Biochemist: The target is alkyl hydroperoxide reductase from Bacteroidota, possibly one domain of it.

Target sequence: MVVFYRGLHCPVCKKHLQQLHELIPAFEERGVNVVAVSMDTEKRARLSRKDWELPNLILGYELSKESAVEWGLYLSEAVKDGEPAVFSEPGLFLIDNKNEVYYSNINSNPWGRPYLPTFVKAVDYIVKSGYPARGEMI

Starting minibinder: MRELLKSFARNGKDEEGFKRFKEEVRKLAKELLGDIDPNSPEYRRKANRLIILFFASYGSIIRKILKKDDDAYWFLQREMQKIFFGQ

Here is the predicted structure of the unmutated complex.
Amino acid sequence: MVVFYRGLHCPVCKKHLQQLHELIPAFEERGVNVVAVSMDTEKRARLSRKDWELPNLILGYELSKESAVEWGLYLSEAVKDGEPAVFSEPGLFLIDNKNEVYYSNINSNPWGRPYLPTFVKAVDYIVKSGYPARGEMI
Amino acid sequence: MRELLKSFARNGKDEEGFKRFKEEVRKLAKELLGDIDPNSPEYRRKANRLIILFFASYGSIIRKILKKDDDAYWFLQREMQKIFFGQ
Repeated sequence: MVVFYRGLHCPVCKKHLQQLHELIPAFEERGVNVVAVSMDTEKRARLSRKDWELPNLILGYELSKESAVEWGLYLSEAVKDGEPAVFSEPGLFLIDNKNEVYYSNINSNPWGRPYLPTFVKAVDYIVKSGYPARGEMI
Repeated sequence: MRELLKSFARNGKDEEGFKRFKEEVRKLAKELLGDIDPNSPEYRRKANRLIILFFASYGSIIRKILKKDDDAYWFLQREMQKIFFGQ
């Protein structure tokens, strides 16, 4: 599972990633590895891991603008001091063992992301029932 | 690569292991991206995606490395970035 977040400047992302961090064992028990990724520098990712108390969460960093667009993420420009010039808005992706997207949730803003305790149960159902990827009508 | 990552998870930092890790990552970059212009948008997309999927695919072992030796964990990430995007 790949979780895109806005970066160190986002306090709402802090809460979401702290909850994700607590649920890592639950996801891994269901065969789901968890990584969180931002466009932040290594220095900012280190600060997020330290200041947000995420010692067990893999934080990817330096997500390229080109990669973020290919994932389908929204991009934002800074609107206040302390924001990066450009950063990605949130996304959550379940990736299968063939590196194909099974599930995607893409937000233009940091609010209303998947509620992770309920999403763990959805993963449990998907794995046990073999529920197919949806959204096939394009 | 899996056995090398397991060694880091057991033993932490290992200078010979880091040399082997860099060699294996260079081989991976050449095999998967060697025919793509490294200055192109296509390269940046594919390289960044491969790094993300590497850490996702080996996520459980890498999380054990992170718990065992924090410096080794950040080294692995930094060296992958350097090798794929140049230094």

Structural biologist: Every structure and binding outcome here is a computational prediction, not a measurement.

Biochemist: What does P41->L/L66->A do in the binder's third helix?

Structural biologist: It is predicted to be harmless but no improvement, so the starting design remains the incumbent, our best so far. L41 settles against target E66, while the shorter A66 nearly loses target R49. Gain and loss may cancel.

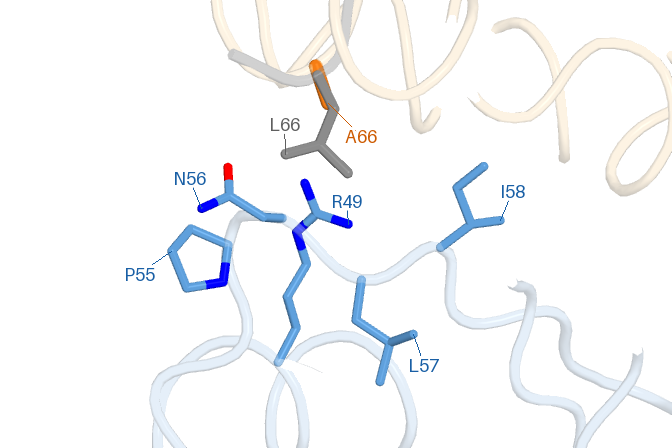
L66->A near target R49 and I58, with the old side chain gray, the new one orange and target residues blue. Dashes in these pictures mark polar contacts in a single prediction; some don't hold up in repeat predictions, and the text doesn't count them.

Biochemist: And N48->Q/Q81->D?

Structural biologist: That variant is less likely to bind, by the model. Q48 adds contact with target S64, but position 81, in helix 4, loses its hydrogen bond to the target's Y61 backbone. Binder R44 also loses its salt bridge to target E66.

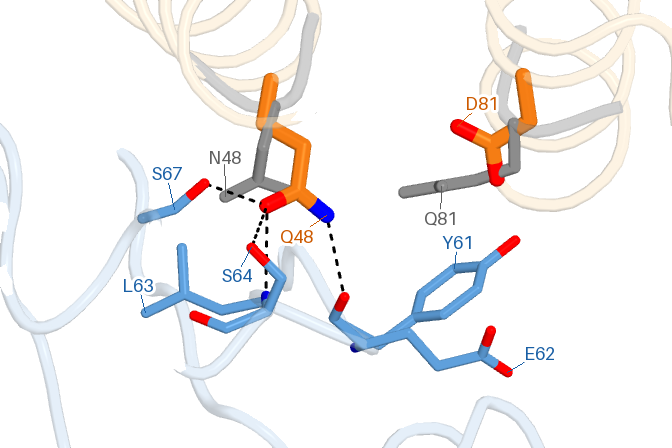
N48->Q/Q81->D beside target Y61, S64 and S67.

Biochemist: What about R45->Q/L66->V/Y73->R/R78->M?

Structural biologist: It is predicted to be very harmful, with no reliable placement of the binder. The replaced arginines pair with target E70 and E42 in the incumbent, so lost charge pairing may contribute, but no edit is isolated.

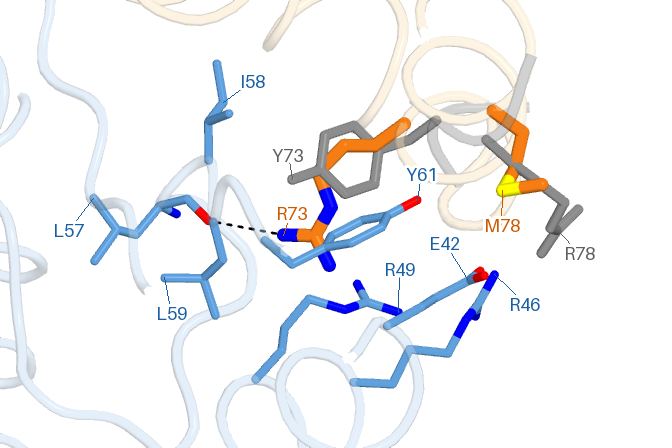
Y73->R/R78->M with target E42, R46 and I58.

Biochemist: How does N48->Y/R63->N/Y73->V/Q77->M fare?

Structural biologist: The model makes binding less likely. N63 keeps a hydrogen bond to target E28 but no salt bridge. The small V73 leaves target I58, and positions 73 and 77 both lose hydrogen bonds to the target's L59 backbone. Wider packing by Y48 and M77 apparently cannot compensate.

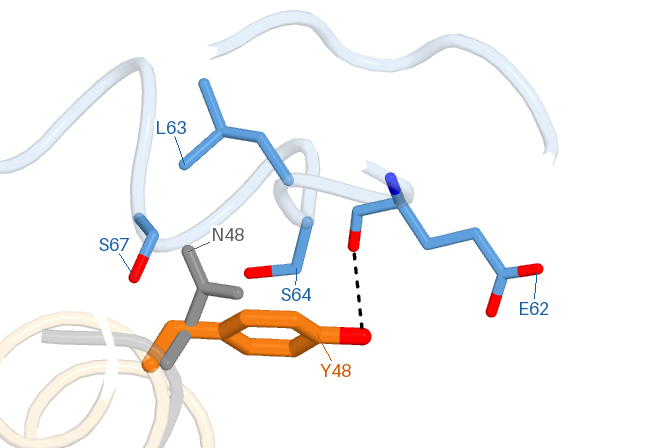
N48->Y beside target E62, L63, S64 and S67.

Biochemist: And L53->Y/Q77->K?

Structural biologist: Binding is much less likely, by the model, and the complex is too uncertain to read. A bulky ring near target N99 or a new charge near target Y61 might fit poorly, but that is conjecture.

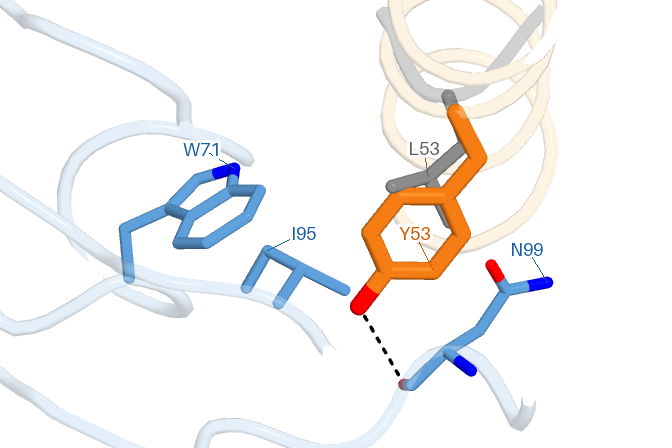
L53->Y with target W71, I95 and N99.

Biochemist: What happens with R49->F/R63->N/W74->M in the binder?

Structural biologist: This is also predicted to be very harmful, and no dependable arrangement emerges. The incumbent's W74 spreads its broad ring across target E42, A45, R46 and Y61. Methionine may cover too little there, though either arginine could matter too.

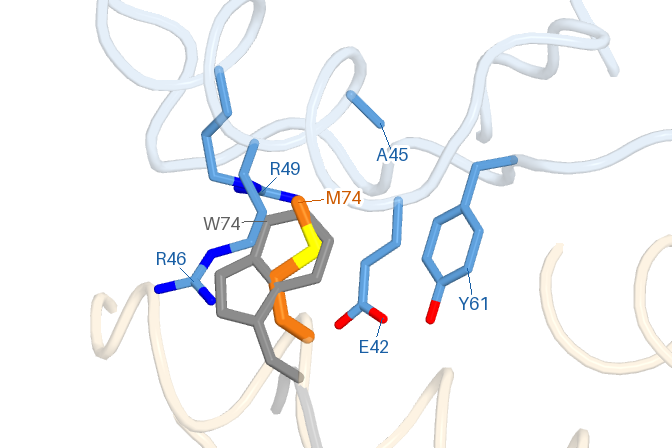
W74->M with target E42, A45, R46 and Y61.

Biochemist: What about D14->S/K27->R/R45->I/Q81->M?

Structural biologist: It is predicted to be helpful and becomes the incumbent. I45 still rests against target E66 and E70, without the salt bridge, and M81 gives up the bond to target Y61. S14 and R27 make no lasting target contact. Binder R44 and N48 gain hydrogen bonds to target S67 and S64, respectively, but these mixed changes don't clearly explain the gain.

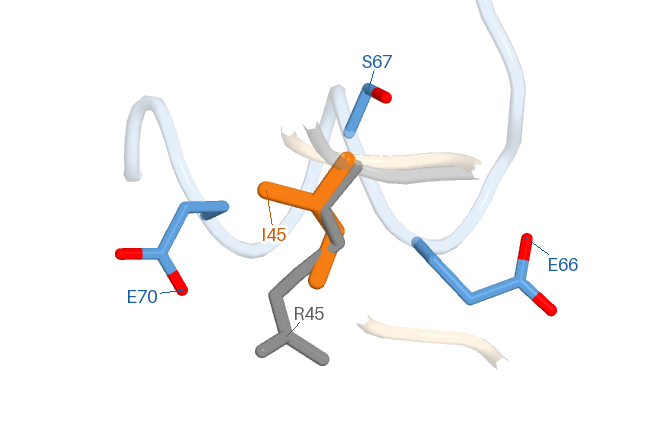
R45->I beside target E66, S67 and E70.

Biochemist: From there, L53->T/R63->F/M81->Y?

Structural biologist: That is far less likely to bind, by the model. F63 reaches target P55 but drops target I24, N56 and the E28 salt bridge, which may be the main cost. T53 keeps its contact with target N99, and Y81 restores a hydrogen bond to target Y61.

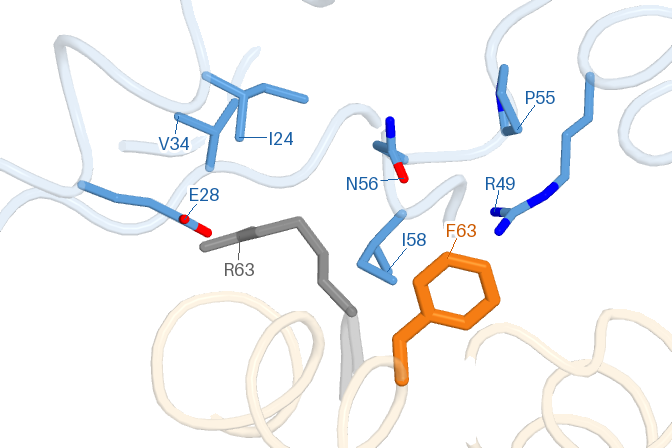
R63->F among target I24, E28, P55 and I58.

Biochemist: And P41->L/R49->Y?

Structural biologist: The pair is predicted to be very harmful. Y49 stays against target W71 and bonds to the target's N99 backbone, but binder N48 loses its hydrogen bonds to target S64. Since P41->L appears in an earlier harmless variant, suspicion falls on the tyrosine, without proof.

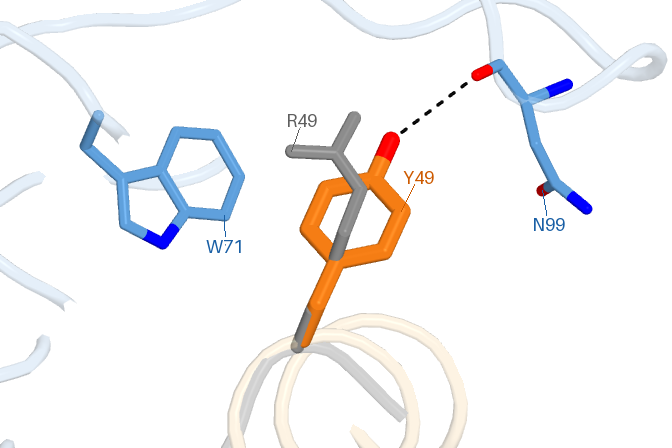
Binder R49->Y beside target W71 and N99.

Biochemist: What does F55->L/L66->T/D70->W do?

Structural biologist: It lowers the modelled likelihood of binding. L55 still meets target I58, but T66 and the loop residue W70 both let go of target R49. That arginine may need the acidic partner that aspartate supplies.

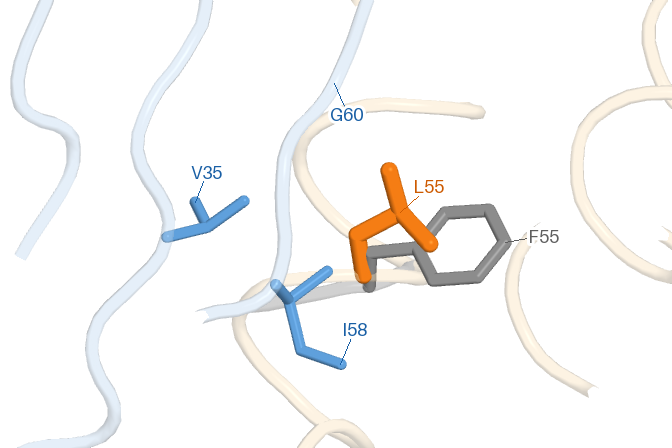
F55->L near target V35, I58 and G60.

Biochemist: And I62->F alone?

Structural biologist: It is predicted to be harmful. Either side chain touches target I58, so the contacts offer no clear reason. The rigid ring may fit this hydrophobic spot less well.

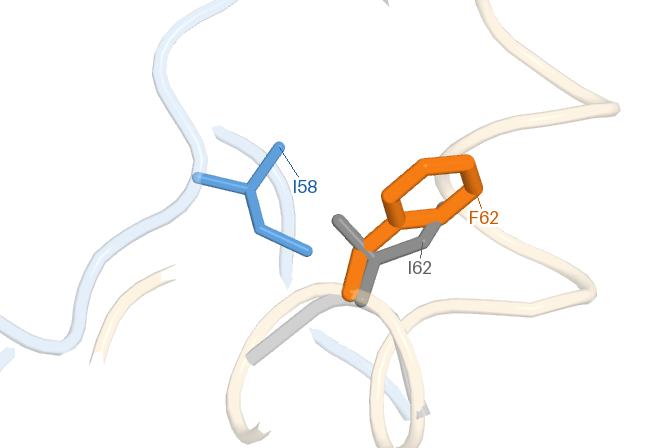
I62->F beside target I58.

Biochemist: What about R20->K, in helix 2?

Structural biologist: Binding becomes less likely, by the model. Neither residue has a stable contact with the target, so the interface doesn't explain it.

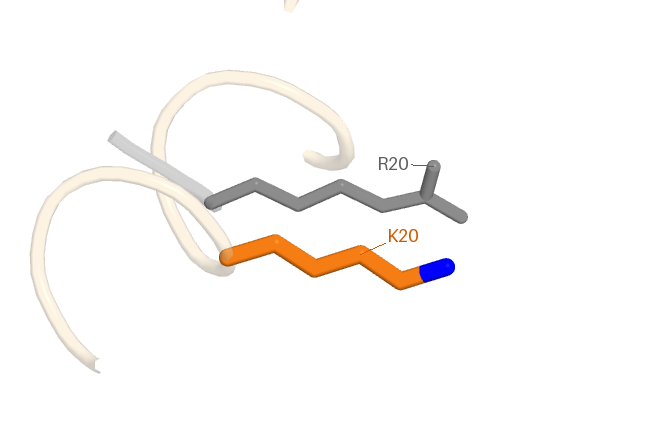
R20->K, with no target residue close enough to draw.

Biochemist: How about R44->K/N48->E/S60->N?

Structural biologist: These helix 3 edits are predicted to be helpful together, and all carry forward. K44 keeps the salt bridge to target E66, E48 keeps the hydrogen bonds to target S64 and S67, and both now press against S64. N60 only grazes target E28 and N33. A carboxylate accepts hydrogen bonds well and plausibly suits the serines, though its share is unknown.

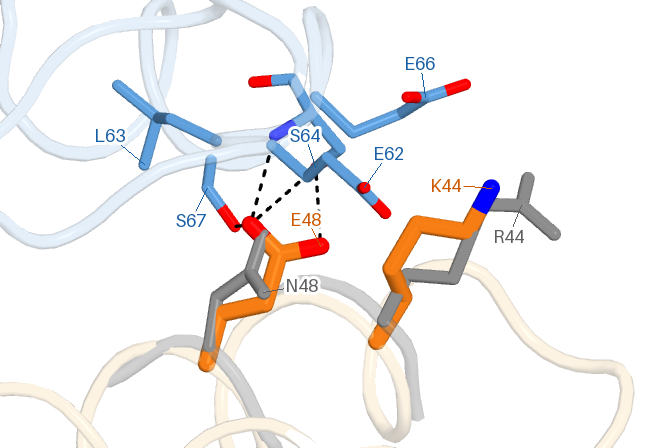
R44->K/N48->E with target S64, E66 and S67.

Biochemist: And D70->E, in the binder's loop?

Structural biologist: This variant is more likely to bind, by the model, and takes over as incumbent. Glutamate retains the salt bridge to target R49 and also lies against it. The extra methylene probably supplies useful reach while preserving the charge.

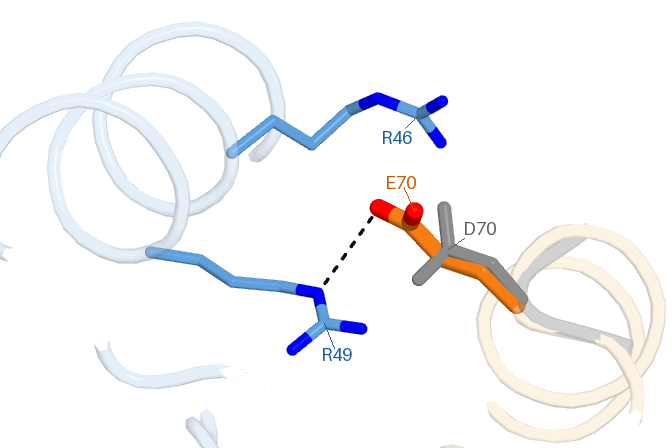
D70->E near target R46 and R49.

Biochemist: What of E48->Q/I52->F/Y73->I/M81->N?

Structural biologist: The combination is predicted to be harmful. I52 sits in a hydrophobic patch of target V2, F4, V37 and W71. F52 keeps only V37 and shifts toward target G60 and L63, perhaps because it is too bulky. I73 also loses the bond to target L59, and N81 loses steady contact, so the cause may be shared.

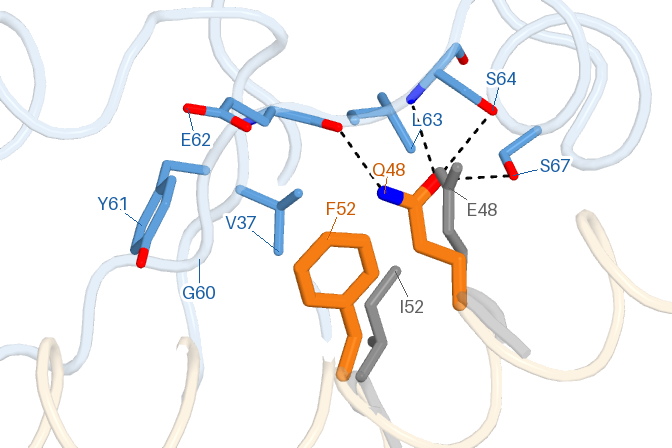
E48->Q/I52->F with target V37, G60, L63 and S64.

Biochemist: And E48->D by itself?

Structural biologist: It is predicted to be harmless, with no gain, so E48 stays. Aspartate makes the same hydrogen bonds to target S64 and S67, with less packing against S64. Either acid seems able to reach the serines.

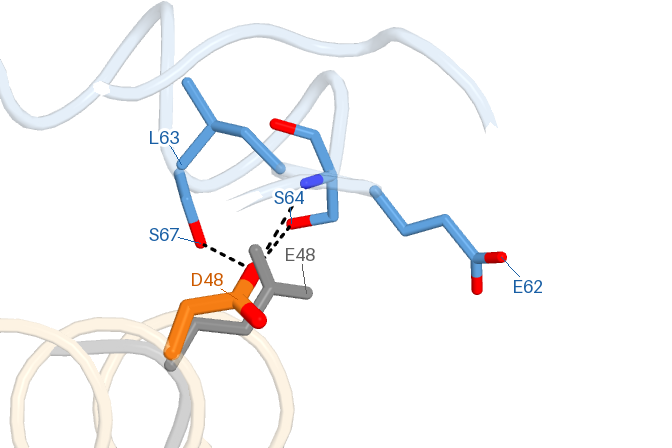
E48->D beside target S64 and S67.

Biochemist: What happens with I62->L/R63->A/Y73->F?

Structural biologist: By the model, it is less likely to bind. All three new residues touch target I58, but A63 cannot pair with target E28, and F73 lacks the hydroxyl for bonding to the target's L59 backbone. Gathering nonpolar groups there apparently isn't enough.

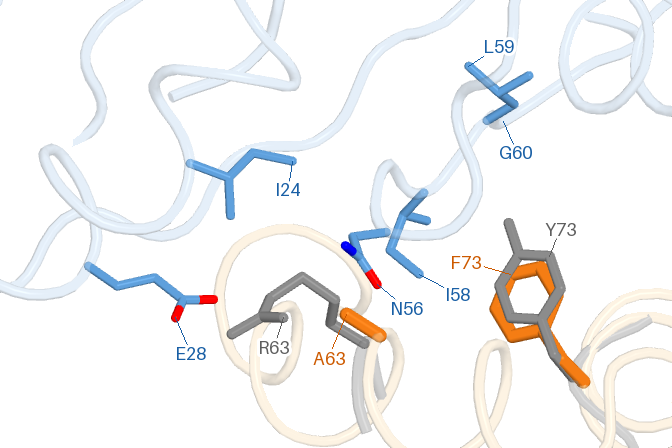
R63->A/Y73->F with target E28, I58 and L59.

Biochemist: And L32->K/Y73->M?

Structural biologist: That is predicted to be helpful, giving a new incumbent. M73 forgoes tyrosine's hydrogen bond but nestles against target R49, I58 and L59, while binder D71 gains a salt bridge to target R46. A flexible chain may follow this surface better. K32, in helix 2, makes no persistent target contact, but could contribute indirectly.

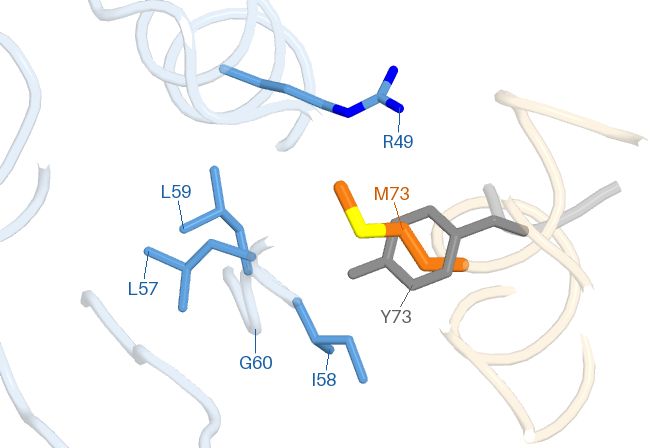
Y73->M among target R49, I58 and L59.

Biochemist: What about E48->H/W74->Y?

Structural biologist: The model makes binding far less likely. H48 loses the hydrogen bonds to target S64, the smaller Y74 no longer covers target A45 and L59, and binder K44 loses its salt bridge to target E66. Either edit could be responsible.

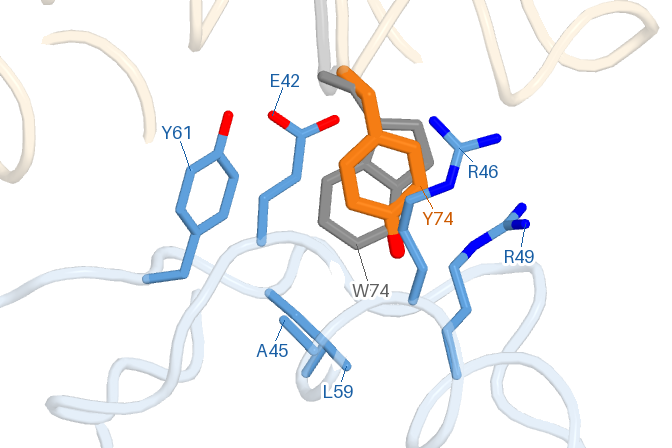
W74->Y with target E42, A45, R46, L59 and Y61.

Biochemist: Which design comes out best overall?

Structural biologist: The one carrying D14->S/K27->R/L32->K/R44->K/R45->I/N48->E/S60->N/D70->E/Y73->M/Q81->M. By the model, it is far more likely to bind than the start, and its interface is confidently predicted.

Final sequence: MRELLKSFARNGKSEEGFKRFKEEVRRLAKEKLGDIDPNSPEYKIKAERLIILFFASYGNIIRKILKKDEDAMWFLQREMMKIFFGQ

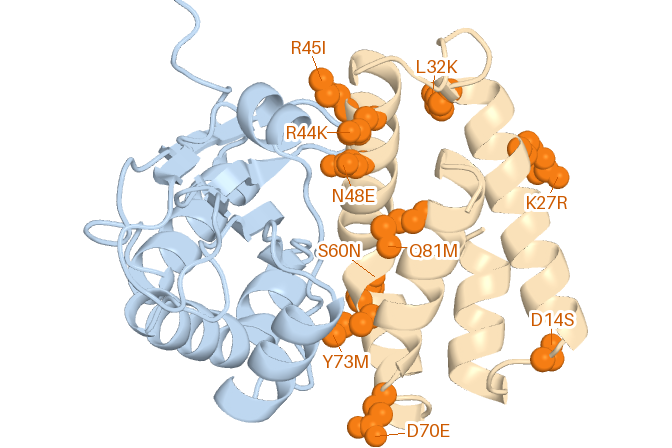
The whole final complex, with the target pale blue, the binder pale orange and side chains that differ from the start as orange spheres.

Biochemist: So what does this target want from a binder?

Structural biologist: The predictions favor an interface carried by helices 3 and 4, with hydrophobic contacts flanked by charge pairs. Isoleucine at binder position 52 suits the target's V2, F4, V37 and W71 patch. Binder F55, I62 and a flexible M73 surround target I58, while a broad tryptophan at 74 spans target E42, A45, R46, R49, L59 and Y61.

Around these, they favor an acid at 48 for target S64 and S67, positive side chains at 44, 63 and 78 for target E66, E28 and E42, and glutamate over aspartate at 70, although its salt bridge to target R49 is not among the final contacts.

They disfavor phenylalanine at 62 and, for unexplained reasons, lysine at 20. Variants that replace binder R63 or W74, or put aromatic rings at binder positions 48, 49, 52 or 53, also consistently fare worse. Those edits always come with others, so they are cautions rather than isolated effects.